# Varying a minibinder against a DUF2017 domain-containing protein

The target is a DUF2017 domain-containing protein.

Target sequence: MAKAFKFGIKGITGYLEPAERELLRSLFDDVVSMLEPEERTNQDPLAALVGLDSAAREPSDRALRRLLPNVSKNDDAASLEFRRYTERSLRESKIGALKAASLGLDKDELVLTPADARHWSMALNDVRLVLAERLDIRDDEDAGHVHLMQDWSQAEDVESYLALVYNFTTWLQESLVQAMLQSLETRR

Starting binder: MSEANRKALEYIKDNIDELERYLRRRNGLDGGLLRYILEEMEIAEEEDDEEEFEEAFDIFQSLIF

Backbone model:
């Protein structure tokens, strides 16, 4: 039985059973694959000549657009004061966090340093962004419908299964963020 | 506290309701988490503790981006 993340004497701790670890490892690996650019494996010389770089092209996958939001549009000008990264650096940071979190899945019990906790928060967030796009979550009504799905037994189709995974990862991420905030409060 | 961090804090305070709606639309997270993070950033700013401010701000950015 999985246990939510919590802050205590050992720091930030959690517990995942083997099936849950395998599920998360698969999800983290899938998101890494989405984030890795195709130009790493194949670069078209003609595209390079005309000034088109695969890394400069906006992602065509809707899930990838959630993972790498384009913050240079009109609304983004209002948010520039707190943005601390480029698209390339954000992509690299997300890949690094996903891989770091995946390494922690070799054990049932999780004991997270502050850096581990940040990696896990980013990794869970990215998994949930991909799931939210596949579940077509657009507003509070859609999110409310997905959160009502809590029965793992006899998930009848892919969408019901995805909703249960989304709710599970939501539960993990919310508990983790609360534990991280409690850790900050204790240290001041 | 750096000018960039003070500007970021003021922006978040002025726009917290919109940011909460954005977080809910983006991935369905409880917007109340942003208010807890904002509280930690405000305390860190009042205490002139830039390291603690940036830790809280990193959590904020992990949820928004």
């Amino acid at each position: 039985m999985a246990k939510a993340f919590k802050f205590g004497i050992k720091g930030i701790t959690g517990y995942l059973e083997p099936a849950e670890r395998e599920l998360l490892r698969s999800l983290f690996d899938d998101v890494v694959s989405m984030l890795e650019p195709e130009e790493r494996t194949n670069q078209d010389p003609l595209a390079a000549l005309v000034g088109l770089d695969s890394a400069a092209r906006e992602p065509s996958d809707r899930a990838l657009r959630r993972l790498l939001p384009n913050v240079s549009k009109n609304d983004d000008a209002a948010s520039l004061e707190f943005r601390r990264y480029t698209e390339r650096s954000l992509r690299e940071s997300k890949i690094g966090a996903l891989k770091a979190a995946s390494l922690g899945l070799d054990k049932d019990e999780l004991v997270l340093t502050p850096a581990d906790a940040r990696h896990w928060s980013m990794a869970l967030n990215d998994v949930r962004l991909v799931l939210a796009e596949r579940l077509d979550i657009r507003d509070d009504e859609d999110a409310g419908h997905v959160h009502l799905m809590q029965d793992w037994s006899q998930a009848e189709d892919v969408e019901s299964y995805l909703a249960l995974v989304y709710n599970f990862t939501t539960w993990l991420q919310e508990s983790l963020v609360q534990a991280m905030l409690q850790s900050l409060e204790t240290r001041r | 506290m750096s000018e960039a961090n003070r500007k970021a804090l003021e922006y978040i305070k002025d726009n917290i309701d919109e940011l909460e709606r954005y977080l809910r639309r983006r991935n369905g997270l409880d917007g109340g988490l942003l208010r807890y993070i904002l509280e930690e950033m405000e305390i860190a700013e009042e205490e002139d503790d830039e390291e603690e401010f940036e830790e809280a701000f990193d959590i904020f950015q992990s949820l928004i981006f």

All structures and binding effects here are computer predictions, not measurements.

## Y11T

Y11T, in the binder's first helix, is predicted to diminish binding. The Tyr11 ring rests against the target's Phe82, whereas threonine only grazes target Ala77. Binder Phe65 also loses contact with target Tyr85. The small side chain probably leaves Phe82 less well covered. The starting design remains the parent, the best design so far and the basis for the next change.

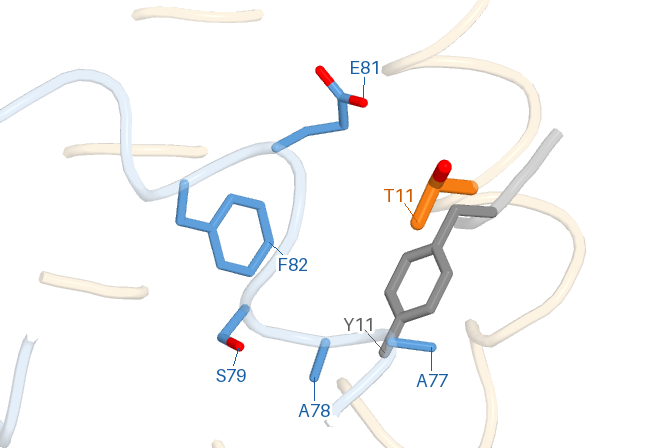
Y11T near target Ala77 and Phe82, with the old side chain in gray, the new one in orange and target residues in blue. Only one of the repeated predictions is pictured each time, with dashes for its possible hydrogen bonds; the discussion ignores those that don't recur across predictions.

## F65Y

With F65Y at the binder's C-terminus, the variant is expected to be a stronger binder. Phe65 sits among target Phe82, Tyr85 and Leu90. Tyrosine lies against Glu81, Tyr85 and Leu90, keeps the backbone hydrogen bond to Lys94, and adds a hydrogen bond to the backbone of Phe82.

A ring with a polar tip plausibly suits this mix of hydrophobic side chains and accessible backbone, even though binder Asn5 and Phe57 lose their contacts with target Arg84. This variant becomes the parent.

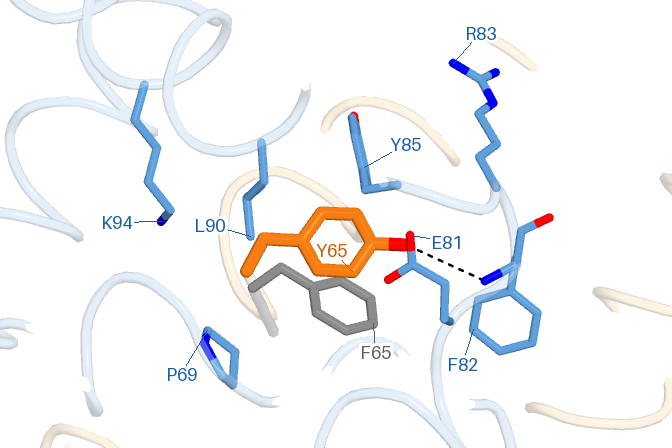
F65Y with target Glu81, Phe82, Tyr85, Leu90 and Lys94.

## L19I

L19I leaves predicted binding about where it was. Leu19, in the first helix, only brushes target Leu80, and isoleucine makes no lasting contact, so there seems to be little at stake. Binder Tyr36 and Glu40 pick up contacts with target Leu181, and Tyr36 hydrogen-bonds to target Glu185, to no evident benefit. The parent keeps Leu19.

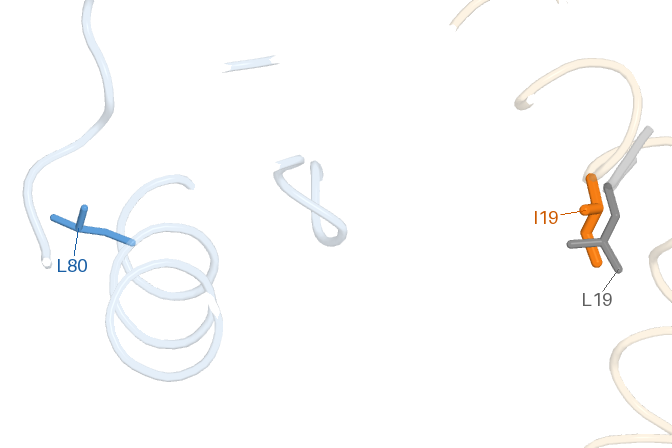
L19I beside target Leu80.

## L33V

The model makes the L33V variant less likely to bind. Both leucine and valine touch target Val177 from the binder's second helix, so the contacts do not explain the drop. Valine is shorter and branches next to the backbone, which could loosen the fit or make the helix less stable. Leu33 stays.

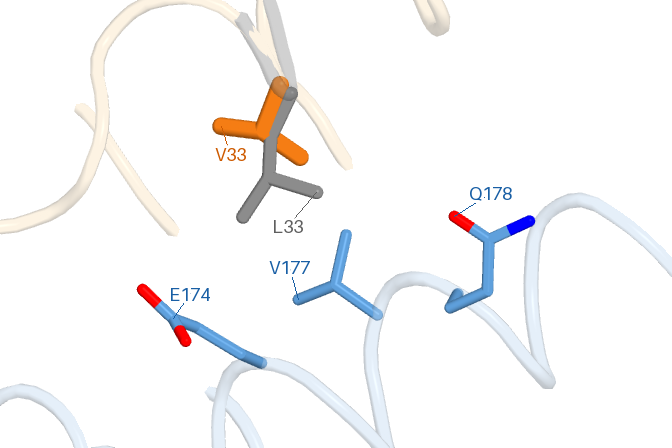
L33V with target Glu174, Val177 and Gln178.

## S62T

S62T, in the third helix, is expected to enhance affinity. Ser62 hydrogen-bonds to target Ser121 and nestles against Ser121 and Met122. Threonine preserves all of this and also reaches target Arg118. Elsewhere, binder Tyr36 gains contacts with target Leu181 and Glu185.

The likely advantage is that the extra methyl group fills space without sacrificing the hydroxyl. Thr62 joins Tyr65 in the parent.

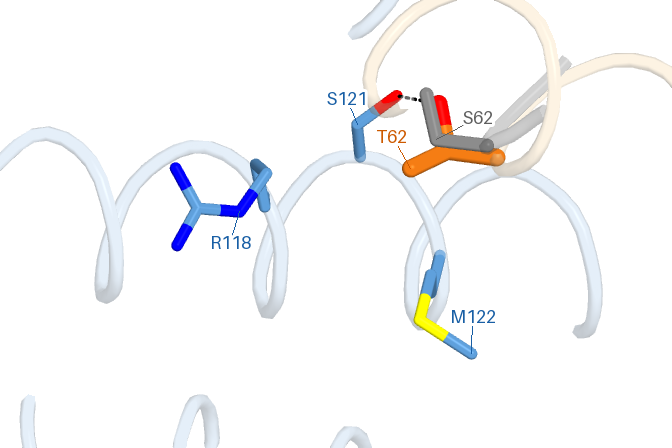
S62T with target Arg118, Ser121 and Met122.

## D58E

No real shift in affinity is predicted for D58E. Asp58, in the third helix, forms a salt bridge with target Arg83 while leaning on Arg118. The longer glutamate still touches Arg118 and makes its salt bridge there instead. Exchanging one arginine partner for another looks like an even trade, and Asp58 is retained.

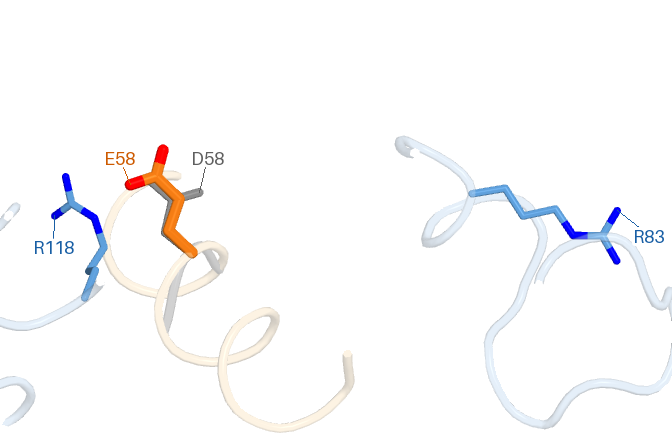
D58E with target Arg83 and Arg118.

## N27S and E52L

Together, N27S and E52L are predicted to boost binding. At the end of the first helix, Ser27 keeps the backbone hydrogen bonds to target Arg128 and Tyr166. It gives up asparagine's hydrogen bond to Asn125 and its close fit against Arg128 and Leu129. In the third helix, Leu52 loses glutamate's salt bridge to target Arg188 but lies along both Arg187 and Arg188.

Arginine has a hydrocarbon stretch that leucine can cover, and serine may be easier to accommodate than asparagine. Still, the contacts offer no clear explanation, especially as binder Asp30, Leu33 and Tyr36 lose contacts with target Glu174, Val177 and Leu181, respectively. Neither change is tested alone, so the credit belongs to the pair, and both are carried forward.

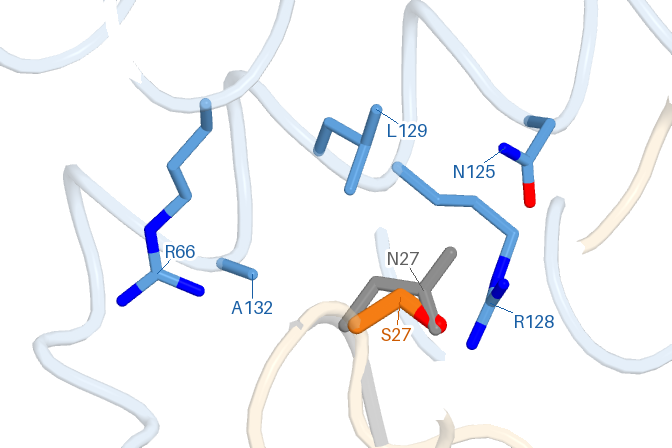
N27S with target Asn125, Arg128 and Leu129.

## I43K

The I43K variant is expected to bind about as well as the parent. Ile43, in the second helix, touches target Arg188. Lysine maintains that contact but brings a positive charge near the arginine. Its flexibility may soften the repulsion, or the contacts regained by binder Leu33 and Tyr36 may offset it. The change is not adopted.

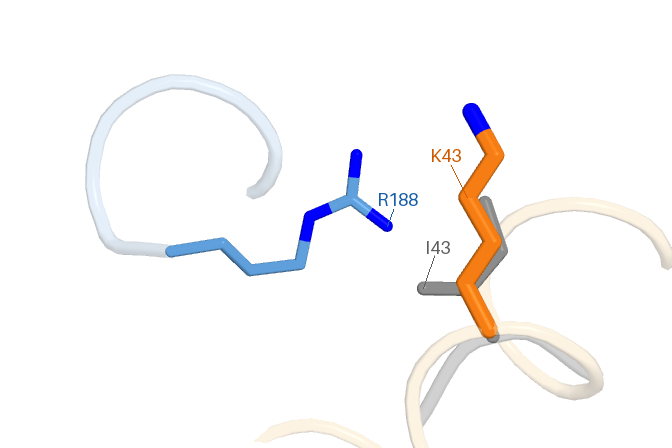
I43K next to target Arg188.

## E47D

E47D makes little difference to predicted binding. Glu47, in the second helix, only skims target Arg188, and the shorter aspartate has no regular partner on the target. The charge is conserved and the position is peripheral, which probably explains the indifference. The parent is unchanged.

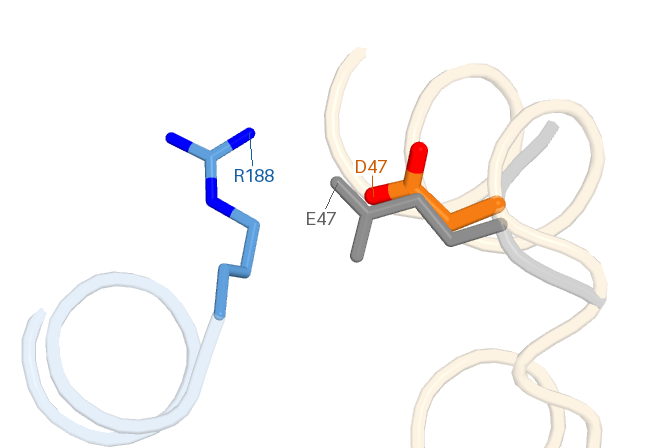
E47D near target Arg188.

## L19I and I43K

Combining L19I with I43K gives a variant about as likely to bind as the parent, by the model. This time Ile19 reaches target Leu80, while Lys43 sits near the positive charge of target Arg188 without settling against it.

Binder Glu40 loses its salt bridge to Arg188, and binder Leu29 leaves target Arg128 and Glu174. Meanwhile, binder Leu33 and Tyr36 gain contacts along target Val177, Gln178 and Leu181. These shifts appear to balance out, and neither change is kept.

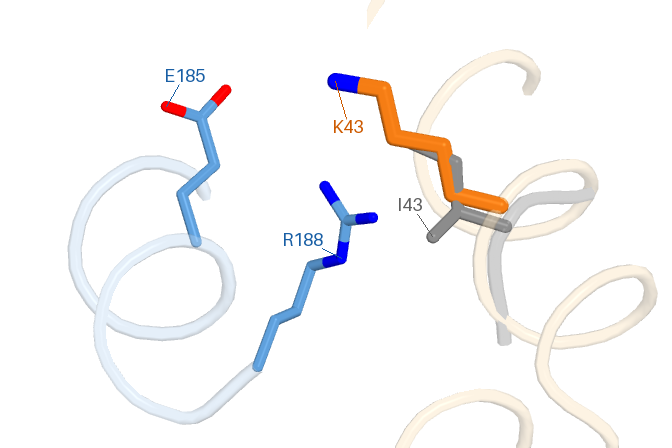
I43K with target Glu185 and Arg188.

## Y65F

Y65F, which restores the original terminal residue, is expected to give a weaker binder. In the current parent, Tyr65 lies against target Val71 and Tyr85. Phenylalanine contacts Leu90 instead, while the backbone hydrogen bond to Lys94 persists. Contacts regained by binder Leu33 and Tyr36 do not make up the difference.

Tyrosine is thus favored in both directions of the swap. Its earlier hydrogen bond to the target's Phe82 backbone is absent in this parent, so that bond cannot be the whole reason, and the hydroxyl may also influence how the ring sits. Tyr65 stays.

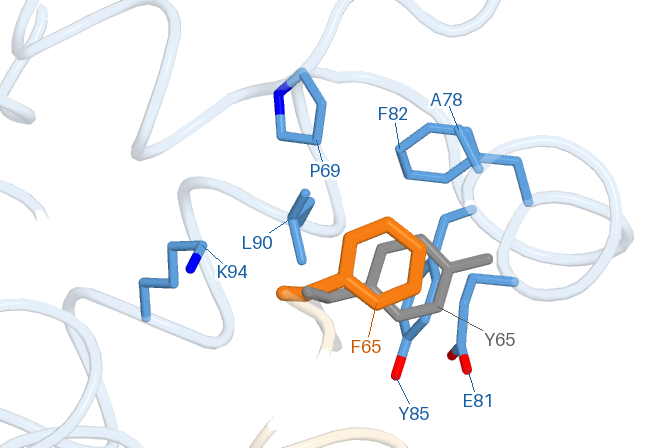
Y65F with target Phe82, Tyr85, Leu90 and Lys94.

## Q61L

Predicted affinity holds roughly steady with Q61L. Glutamine and leucine both rest against target Arg83 from the third helix, suggesting that this contact does not need a polar group. Binder Tyr11, Leu33 and Tyr36 add contacts with target Ala78, Val177 and Leu181 without an apparent payoff. Gln61 is retained.

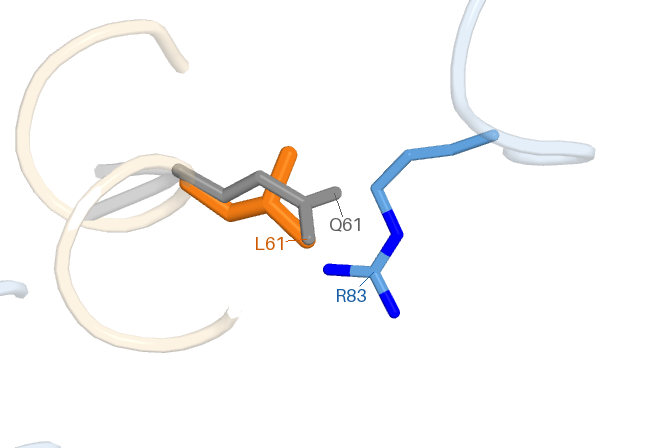
Q61L beside target Arg83.

## A8I and R24N

The variant carrying A8I and R24N, both in the first helix, is expected to be neither a stronger nor a weaker binder. Ile8 touches target Phe82, as alanine does. Asn24 loses arginine's salt bridge to target Asp140 and finds no replacement.

Binder Asp58 and Gln61 also disengage from target Arg83, while binder Asp30 and Leu33 gain contacts with target Glu174 and Gln178. The changes could each be harmless or could cancel, which this variant alone cannot distinguish. Neither enters the parent.

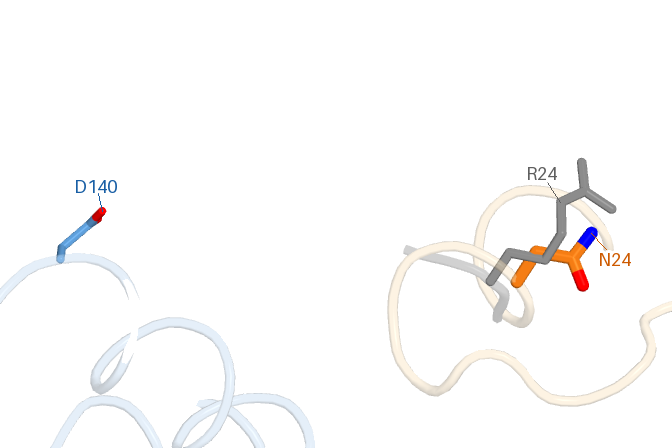
R24N near target Asp140.

## R25K

R25K is predicted to have little effect on binding. Arg25, late in the first helix, lies against target Arg138, whereas lysine makes only a glancing contact with target Arg66. The arginine pairing seems dispensable, although gains at binder Asp30, Leu33 and Tyr65 could mask a cost. The parent keeps Arg25.

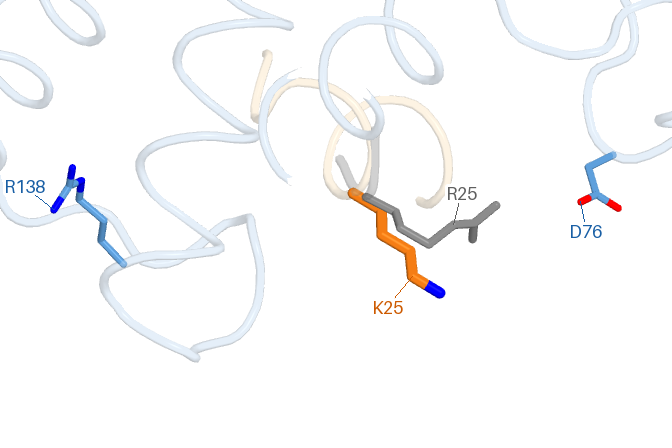
R25K with target Asp76 and Arg138.

## R24N

On its own, R24N leaves expected affinity essentially unchanged. The salt bridge to target Asp140 disappears and asparagine hardly reaches that residue, while binder Tyr65 gains contact with target Leu90. Salt bridges exposed to water often contribute little, which may be the case here. This also suggests that A8I was not hiding a large penalty in the earlier pair. Arg24 stays.

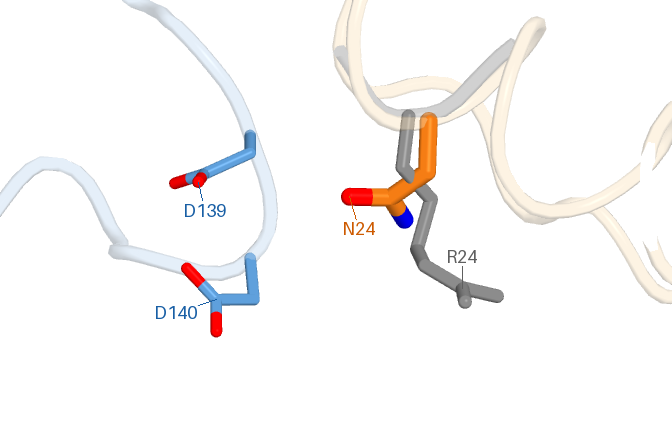
R24N with target Asp139 and Asp140.

## I37V and F57Y

By the model, I37V with F57Y makes the binder no more or less likely to bind. In the second helix, Val37 keeps isoleucine's contact with target Leu181. In the third, the ring at position 57 shifts from target Phe82 to Arg83. Binder Tyr65 gains a hydrogen bond to the Arg83 backbone and a contact with target Leu90, and binder Leu33 returns to target Val177.

These conservative changes seem to rearrange the interface without improving it, though their separate effects are unknown. Neither is carried forward.

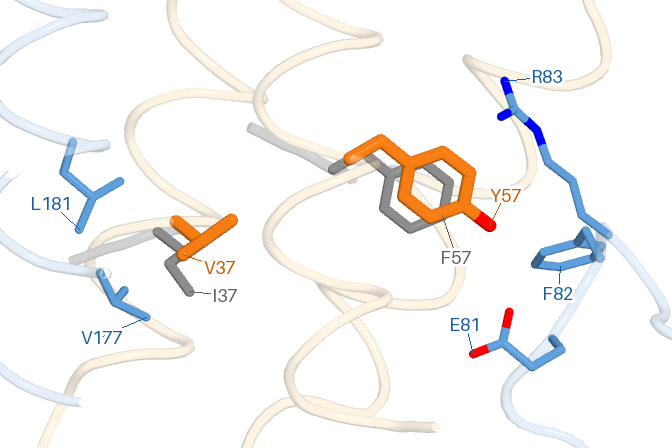
F57Y and I37V with target Phe82, Arg83 and Leu181.

## Y22W

The Y22W variant is expected to match the parent's affinity fairly closely. Either ring lies against target Asp76 from the first helix, and the larger tryptophan finds no new partner. An aspartate presumably offers little hydrophobic surface to reward the added bulk. Binder Asp30, Leu33 and Tyr65 gain contacts elsewhere, but the parent keeps Tyr22.

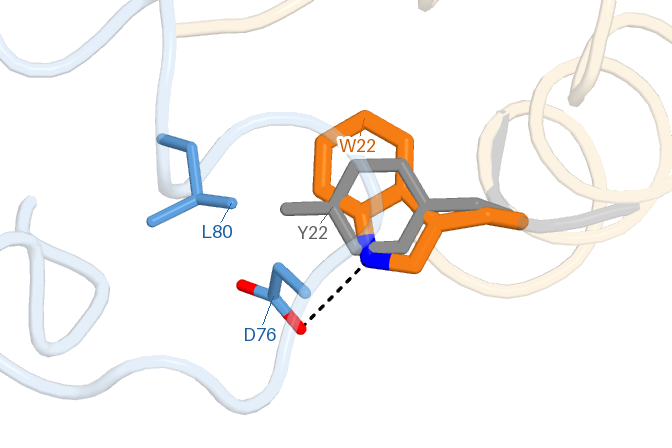
Y22W with target Asp76 and Leu80.

## The best design

The best design carries N27S, E52L, S62T and F65Y. It is predicted to be a far stronger binder than the starting design, and its interface is modelled with confidence.

Final sequence: MSEANRKALEYIKDNIDELERYLRRRSGLDGGLLRYILEEMEIAEEEDDEELFEEAFDIFQTLIY

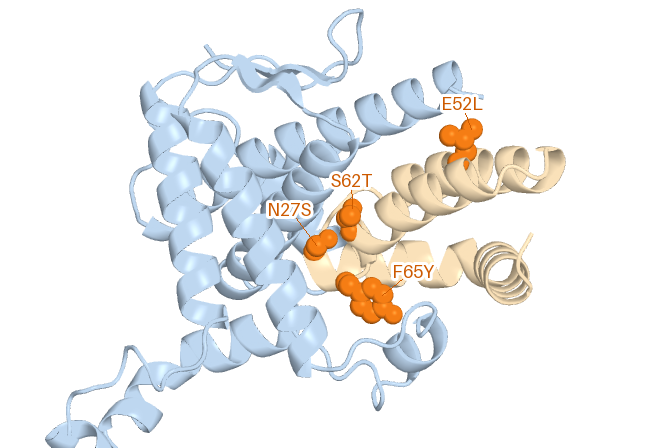
The whole final complex, with the target in pale blue, the binder in pale orange and the side chains that differ from the start as orange spheres.

## What this target wants from a binder

The predictions favor hydrophobic cover around target Phe82, supplied by binder Ala8, Tyr11, Ile12, Phe57 and Phe60, with the large ring at 11 preferred over threonine. Nearby, they favor tyrosine at binder position 65, beside target Tyr85. At 62 they favor threonine, which offers a hydroxyl to target Ser121 and a little extra bulk near Met122.

Along the target helix running from Glu174 toward Arg188, the model places hydrophobic side chains at binder positions 33, 37, 52 and 59, with leucine preferred over valine at 33. Leu52 is supported only in combination with Ser27, whose backbone hydrogen-bonds to target Arg128 and Tyr166. The acidic binder residues Glu40, Glu55 and Asp58 pair with target Arg188, Arg187 and Arg83, although the need for those charges is untested.

The changes to avoid, according to the predictions, are threonine at 11, valine at 33 and phenylalanine at 65. The substitutions tried at binder positions 19, 22, 24, 25, 43, 47, 58 and 61 appear tolerated but bring no clear predicted gain. Overall, the model favors keeping the hydrophobic contacts well filled and fine-tuning the fit with small additions such as a methyl or hydroxyl group.